Target, an ABC transporter permease from Bacillaceae: MGIRKECKCKSSAFRAVNTATSIPFPVANTFGRVLFSNEQFDLANEYNPATSTFVAKTAGIYFFTSAIIFRPNNLNVDYEVQLQFTVNGSAPDVEVDYTGFNAAIFNVVEVNDILRLNAGDRVEVIALSTTPGSILADSRVRFAGARFPSPTA

Starting design, a 93-residue minibinder: GKERIMNRKISLEELKKLLIKAYGEDENSIKEVDLYIKNVALIVKEEKEISYDELIMFGINLSYQYKAKGISEDEFIKRLLEAYEELVEKEEQ

This is the structural model for those sequences.
């Protein structure tokens, strides 16, 4: 029989945004966590909006996306912004996805990745700027992801 | 837990005091929290009331950026929320 069986695991997808308050980044060249407290959906109850932490309940292959809008305190300097995921709190051991521009006013930065996770793995978002500033409270500041279907063990 | 504590909003000045209690009360720690609060003041108006969820967000943000204290994020937030609970209990006198 050539018909594929339906996936037995619960669907995994979530989306959260930052609309509550801007996130300060007062120290240049220092990573800070990006926080997304407004959960829009979370199909498998894997996202904690209080800490902005995704914890995979099922081992698998996951897609993640995040975007921020950065506002520098000094609008007259060139600067760079880095945005990346961490897995289990580790930034040095994870490939850093860097997307930053010398923008005229505000820097919009976006990162996407496909990650193999074990059950219990934590995924969070961190950012760094070469100049002090903040990440805006805006619905375009987001953290989202989904697990690819795995119809067979 | 007692959910009614979670509804007491705080001022920016109260946020500073709570962060000092959680972060450290030595001179250097106070200077670091003061710098952080000055940056928060650029984003929020002085009269803004800060919600319980915002307190947690600022706590996580400060604890991550100033890891030099060797305190885990979880332990820092625990200290912060204990200080918040003490603030609320003091007002019920």
């Amino acid at each position: 029989m050539g018909i594929r069986k339906e996936c037995k695991c619960k669907s995994s997808a979530f989306r959260a945004v930052n609309t509550a308050t801007s996130i300060p980044f007062p120290v240049a060249n220092t990573f800070g966590r990006v926080l997304f407290s407004n959960e829009q959906f979370d199909l498998a109850n894997e996202y904690n909006p209080a800490t902005s932490t995704f914890v995979a309940k099922t081992a698998g292959i996951y897609f993640f996306t995040s975007a921020i809008i950065f506002r520098p305190n000094n609008l007259n300097v060139d600067y760079e912004v880095q945005l990346q995921f961490t897995v289990n709190g580790s930034a040095p051991d994870v490939e850093v996805d860097y997307t930053g521009f010398n923008a005229a006013i505000f820097n919009v930065v976006e990162v996407n990745d496909i990650l193999r996770l074990n059950a219990g793995d934590r995924v969070e978002v961190i950012a760094l700027s070469t100049t002090p500033g903040s990440i805006l409270a805006d619905s375009r500041v987001r953290f989202a992801g989904a697990r690819f279907p795995s119809p067979t063990a | 837990g007692k959910e009614r504590i979670m509804n007491r909003k705080i001022s920016l000045e109260e946020l500073k005091k709570l962060l000092i209690k959680a972060y450290g009360e030595d001179e250097n720690s106070i200077k670091e929290v003061d710098l952080y609060i000055k940056n928060v003041a650029l984003i929020v108006k002085e009269e803004k009331e800060i919600s319980y969820d915002e307190l947690i967000m600022f706590g996580i943000n400060l604890s991550y950026q100033y890891k030099a204290k060797g305190i885990s994020e979880d332990e820092f937030i625990k200290r912060l929320l204990e200080a918040y609970e003490e603030l609320v209990e003091k007002e019920e006198q």

The site centres on target Pro24 and Phe25, in a strand, and the following loop from Pro26 to Leu35. Binder helices 3 and 4 cover this stretch, with helix 3 also reaching the target's polar Asn73 and Ser134. All structures and binding effects here are computed, and none is an experimental measurement. Each step changes the template, meaning the best binder so far.

Step 1. Binder Gln65 hydrogen-bonds to the backbone of target Pro24 and rests against Phe25 and Gly32. What does p.Gln65Ile do?

Result: Predicted affinity is about level, and the template stays. Isoleucine cannot make that bond, but the variant's placement is too uncertain to explain the tolerance.

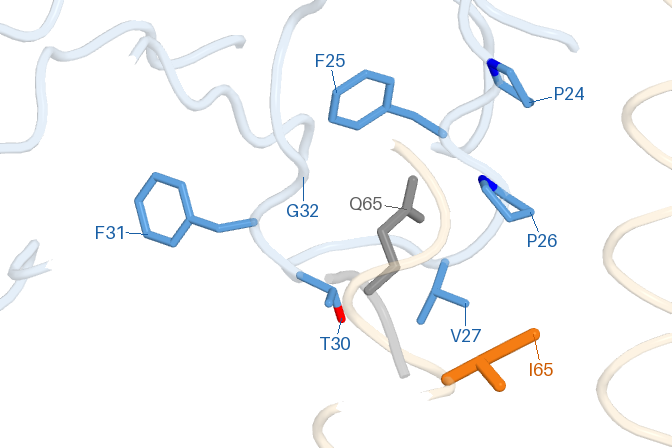
p.Gln65Ile overlaid on the template pose, with the old side chain gray, the new one orange, and target residues including Pro24 and Phe25 blue. Throughout, dashed lines are the polar contacts of just the one model drawn; some don't hold up in repeat predictions, and the text doesn't count them.

Step 2. Binder Glu54 grazes target Ala20 and Thr21, binder Phe58 lies against target Pro24, and binder Glu73 forms a salt bridge with target Arg33. What follows from p.Glu54Tyr/p.Phe58Leu/p.Glu73Ile?

Result: Predicted affinity decreases. No reliable pose emerges, though losing the charge pair or the ring against proline could be responsible.

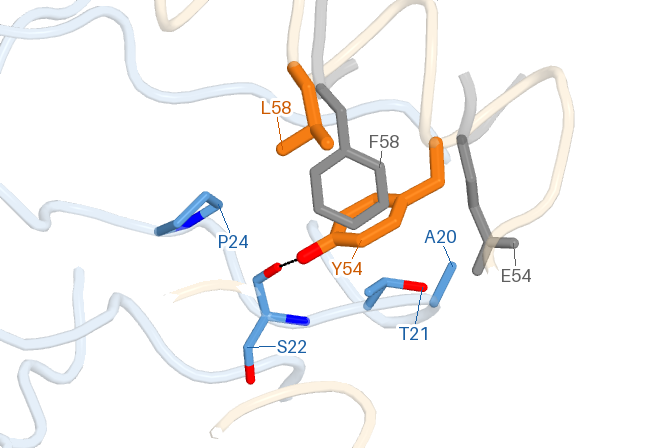
p.Glu54Tyr/p.Phe58Leu beside target Ala20, Thr21 and Pro24.

Step 3. In helix 3, Asn39 touches target Pro26 and hydrogen-bonds to target Asn73. How does p.Asn39Gln fare?

Result: Predicted affinity increases greatly, and this becomes the template. Gln39 keeps both partners, meets target Pro24, and hydrogen-bonds to target Ser134 and the Gly133 backbone. The extra methylene probably brings the amide within reach. Meanwhile, binder Asn61 moves its hydrogen bond from the backbone of target Pro24 to that of Arg33.

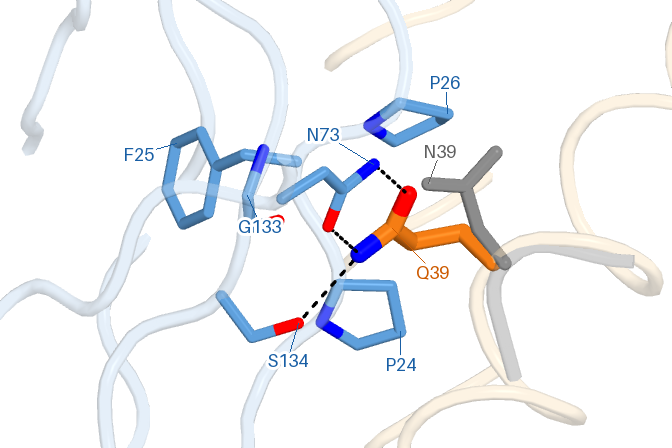
p.Asn39Gln among target Pro26, Asn73, Gly133 and Ser134.

Step 4. Binder Tyr36 covers target Pro24 and Pro26, binder Gln39 holds its new bonds, and binder Ile56 skims target Ala50. What about p.Tyr36Gln/p.Gln39Tyr/p.Ile56Val?

Result: A large decrease in predicted affinity follows, with no dependable pose. Removing both the ring over the prolines and the bonding amide is a plausible cause.

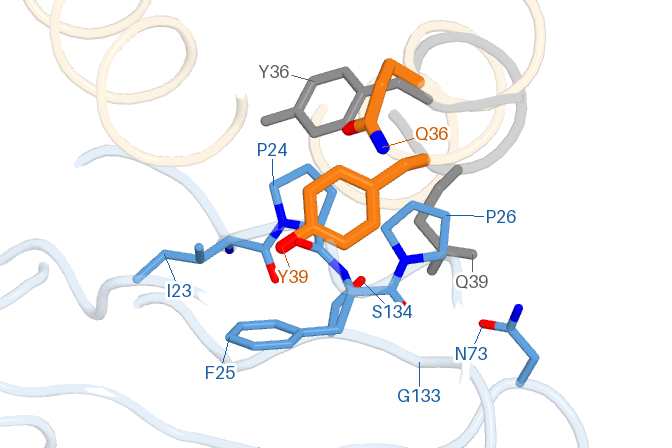
p.Tyr36Gln/p.Gln39Tyr overlaid on the template pose, near target Pro24, Pro26 and Asn73.

Step 5. Binder Tyr36 covers the prolines, while in helix 4 Met57 meets target Thr21, Leu35 and Ser37, and binder Ile60 meets target Arg33, Leu35 and Thr51. What does p.Tyr36Phe/p.Met57Phe/p.Ile60Val bring?

Result: Predicted affinity decreases. Phe36 loses target Pro26, Phe57 trades target Ser37 for Ile23, and Val60 loses target Arg33. Together these hydrophobic replacements seem to fit less closely.

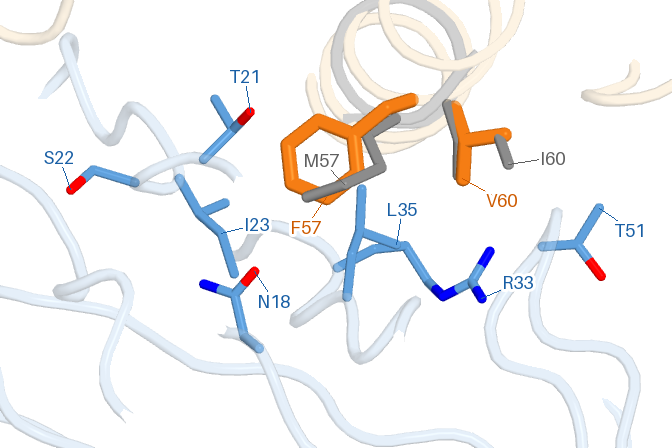
p.Met57Phe/p.Ile60Val with target Thr21, Arg33, Leu35 and Thr51.

Step 6. Binder Tyr36 and Gln65 both engage target Pro24, and the binder's loop residue Tyr66 leans on target Val27. How does p.Tyr36Leu/p.Gln65Glu/p.Tyr66Leu compare?

Result: Predicted affinity decreases sharply, and the binding geometry is unresolved. Two rings are gone and glutamate lacks glutamine's hydrogen-bond donor, either of which may matter.

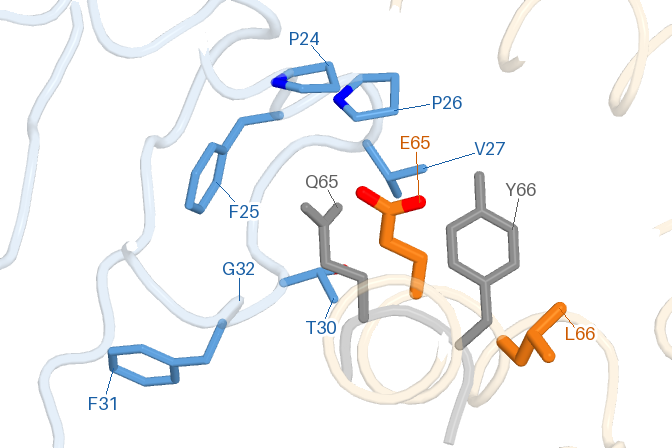
p.Gln65Glu/p.Tyr66Leu near target Pro24 and Val27.

Step 7. Binder Ile43 contacts target Ser22, Pro24 and Ser134, binder Phe58 contacts target Thr21 and Pro24, and binder Asn28 has no lasting partner. What comes of p.Asn28Glu/p.Ile43Asn/p.Phe58Tyr?

Result: Predicted affinity increases, and all three changes enter the template. Asn43 hydrogen-bonds to target Arg71 and Ser134, Tyr58 adds a bond to target Thr21, and Glu28 stays unengaged. Pairing those polar groups probably helps, although no change is isolated.

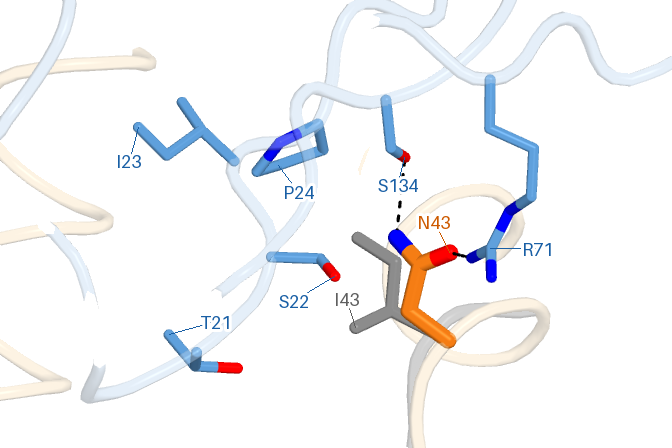
p.Ile43Asn beside target Ser22, Arg71 and Ser134.

Step 8. Binder Leu35 rests on target Pro26, binder Leu42 brushes target Arg71 and Asn73, and binder Gln65 retains its backbone bond. What does p.Leu35Ala/p.Leu42Lys/p.Gln65Ile do?

Result: Predicted affinity decreases greatly. Without a trustworthy pose, reduced cover of target Pro26 and the missing bond are only candidate causes.

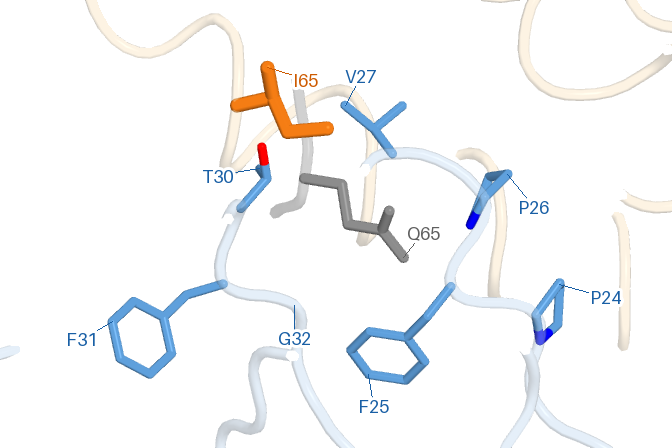
p.Gln65Ile with target Pro24, Phe25 and Pro26.

Step 9. Starting from those same contacts, what happens with p.Leu35Glu/p.Leu42Met/p.Gln65Met?

Result: The decrease in predicted affinity is again large. Glu35 only skims target Pro26 and Val27, Met42 meets target Asn73, and Met65 touches target Phe25, Pro26 and Thr30 without the backbone bond. The methionine contacts may not repay that loss and a charge beside nonpolar residues.

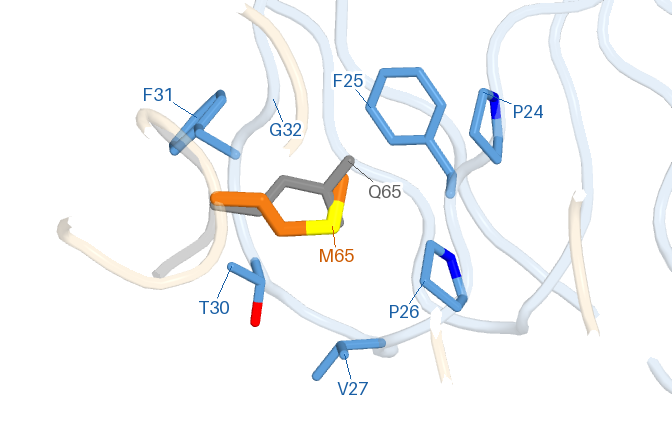
p.Gln65Met near target Phe25, Pro26 and Thr30.

Step 10. Besides bonding to target Pro24, binder Gln65 lies against target Phe25, Thr30 and Gly32. How does p.Gln65Ile alone fare on this template?

Result: Predicted affinity decreases. Ile65 makes only glancing contacts, and binder Asn61 loses its bond to target Arg33. The contrast with step 1 suggests that this change's cost depends on its surroundings.

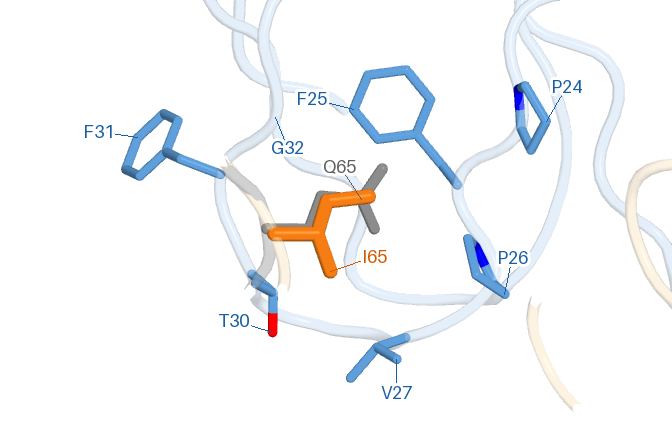
p.Gln65Ile beside target Pro24, Thr30 and Gly32.

Step 11. Binder Lys17, Glu32 and Asp53, in helices 2, 3 and 4, make no consistent contact with the target. What is the effect of p.Lys17Asn/p.Glu32Ala/p.Asp53Lys?

Result: An increase in predicted affinity makes this the template. Of the three, only Lys53 reaches the target, at Ser37, while binder Tyr66 loosens from target Val27. Lysine's length may extend the interface, though the altered overall charge could also contribute.

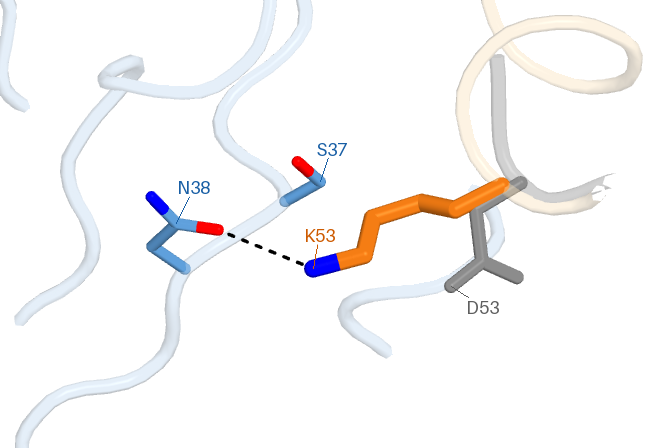
p.Asp53Lys with target Ser37 and Asn38.

Step 12. Binder Leu62 lacks a regular target partner, binder Gln65 still bonds to target Pro24, and binder Tyr66 grazes target Pro26 and Val27. What follows from p.Leu62Phe/p.Gln65Ile/p.Tyr66Phe?

Result: Predicted affinity increases, and the template takes all three. Ile65 and Phe66 both settle against target Val27, while Phe62 stays off the target. A shared hydrophobic patch may outweigh the lost bond. Since Ile65 alone brings no gain in earlier steps, its neighbours probably matter.

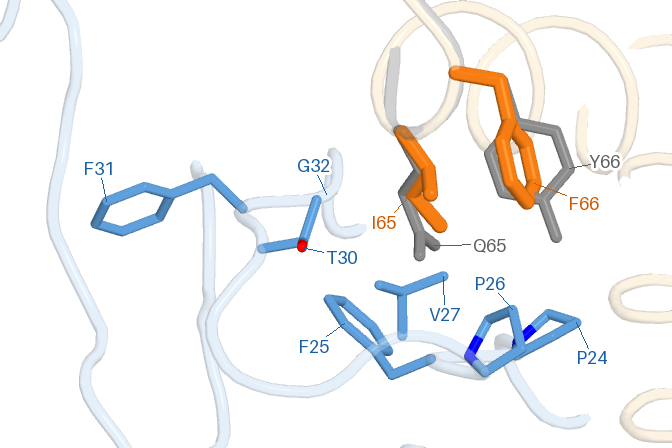
p.Gln65Ile/p.Tyr66Phe near target Pro26 and Val27.

Step 13. Binder Asn43 touches target Ser22 and bonds to Arg71 and Ser134. What does p.Asn43Tyr do?

Result: Predicted affinity decreases steeply, leaving the pose uncertain. The bulky ring probably cannot reproduce the small amide's bonds in that space.

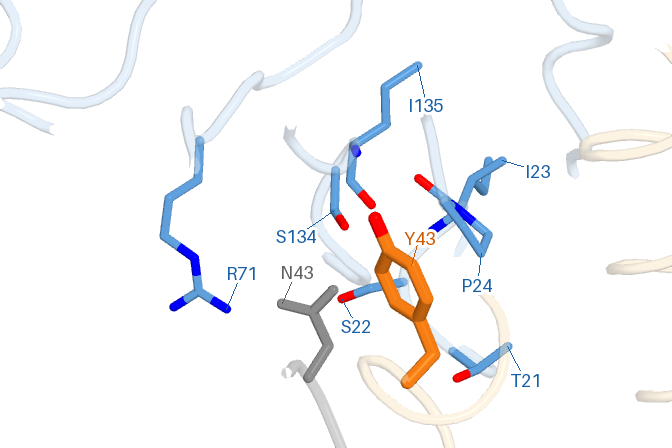
p.Asn43Tyr overlaid on the template pose, beside target Ser22, Arg71 and Ser134.

Step 14. Binder Tyr58 bonds to target Thr21 and lies against Pro24. How does p.Tyr58Glu compare?

Result: There is a large decrease in predicted affinity and no well-defined pose. Glutamate likely substitutes poorly for a ring against proline and is costly to bury.

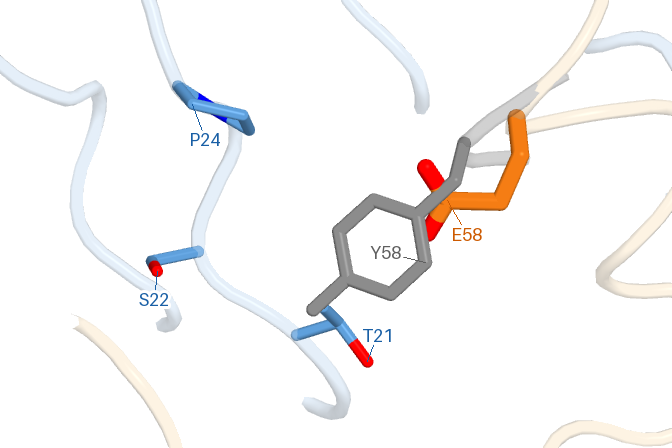
p.Tyr58Glu with target Thr21, Ser22 and Pro24.

Step 15. Binder Met6, in helix 1, has no stable target contact, binder Leu35 now skims target Pro26 and Val27, and binder Leu42 brushes target Arg71 and Asn73. What about p.Met6Glu/p.Leu35Ala/p.Leu42Lys?

Result: Predicted affinity decreases greatly. The binder shifts, none of the new residues holds the target, and binder Lys53 and Ile65 lose their partners. The replaced side chains may support the binder's own shape, but the contacts do not establish this.

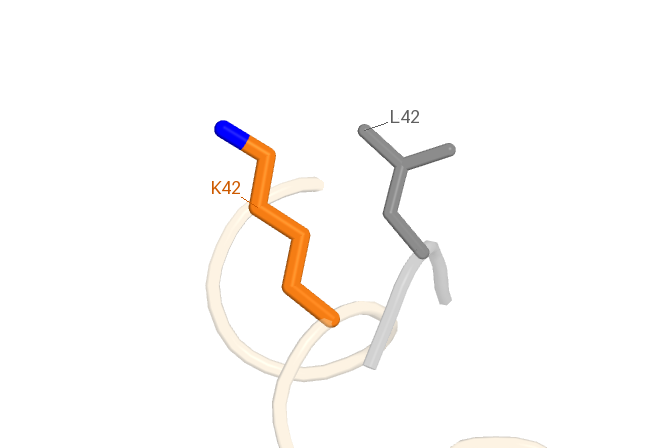
p.Leu42Lys with the template overlaid on the variant's pose.

Step 16. Binder Leu42 has the same light contacts, while binder Lys48 (loop) and Asp74 (helix 5) have none that persist. What comes of p.Leu42Lys/p.Lys48Asn/p.Asp74Glu?

Result: Predicted affinity is essentially unchanged, so the template stays. Lys42 lies against target Asn73. Its tolerance here points toward the accompanying changes in steps 8 and 15, which share p.Leu35Ala.

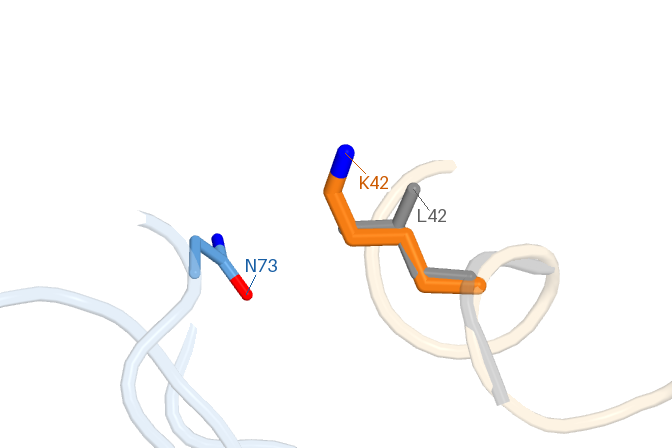
p.Leu42Lys beside target Asn73.

Step 17. Binder Gln39 and Asn43 supply the bonds around target Ser134, and binder Tyr64 covers target Phe31, Gly32, Arg33 and Ile126. What does p.Gln39Val/p.Asn43Gln/p.Tyr64Ile bring?

Result: Predicted affinity decreases sharply, and the binder cannot be placed reliably. Disrupted hydrogen bonds and the loss of a broad aromatic contact are both plausible causes.

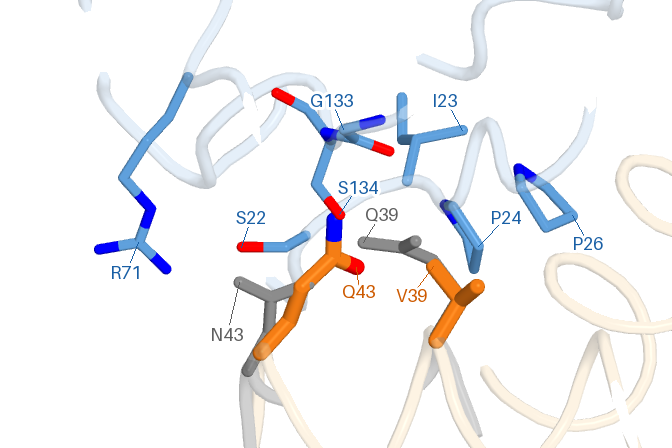
p.Gln39Val/p.Asn43Gln overlaid on the template pose, near target Arg71, Gly133 and Ser134.

The best design comes from step 12 and carries the changes of steps 3, 7, 11 and 12. Its interface is confidently modelled, and its predicted affinity is far above the starting design's.

Its sequence: GKERIMNRKISLEELKNLLIKAYGEDEESIKAVDLYIKQVALNVKEEKEISYKELIMYGINFSYIFKAKGISEDEFIKRLLEAYEELVEKEEQ

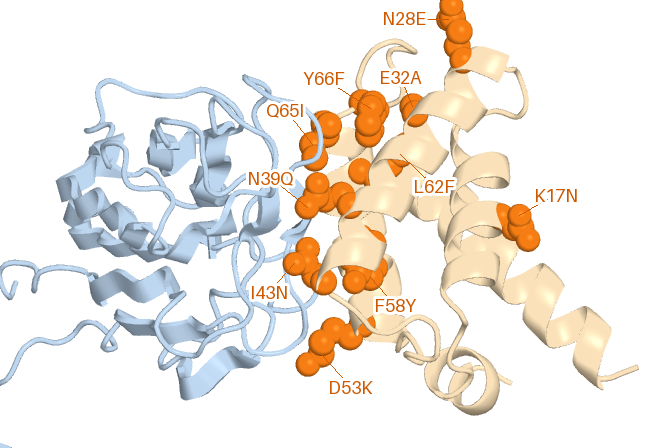
The whole final complex, with the target pale blue, the binder pale orange, and side chains that differ from the start as orange spheres.

Against this target, the predictions favor amides of suitable length on binder helix 3. Gln39, the clearest single gain, bonds to target Asn73, Gly133 and Ser134, and binder Asn43 bonds to target Arg71 and Ser134. They also favor aromatic cover, with binder Tyr36 and Tyr58 around target Pro24 and binder Tyr64 over target Phe31 to Arg33.

Hydrophobic contact comes from binder Met57 and Ile60 at target Leu35, and from binder Ile65 with Phe66 at target Val27. Binder Lys53 reaches target Ser37, while binder Asn61 and Glu73 hold the backbone and charge of target Arg33. Support for most of these comes from modelled contacts and combined changes.

The predictions disfavor tyrosine at binder position 43 and glutamate at 58, and show no benefit from isoleucine at 65 alone. More tentatively, they argue against removing the rings at 36 and 64, or giving the binder a small or charged residue in place of its Leu35.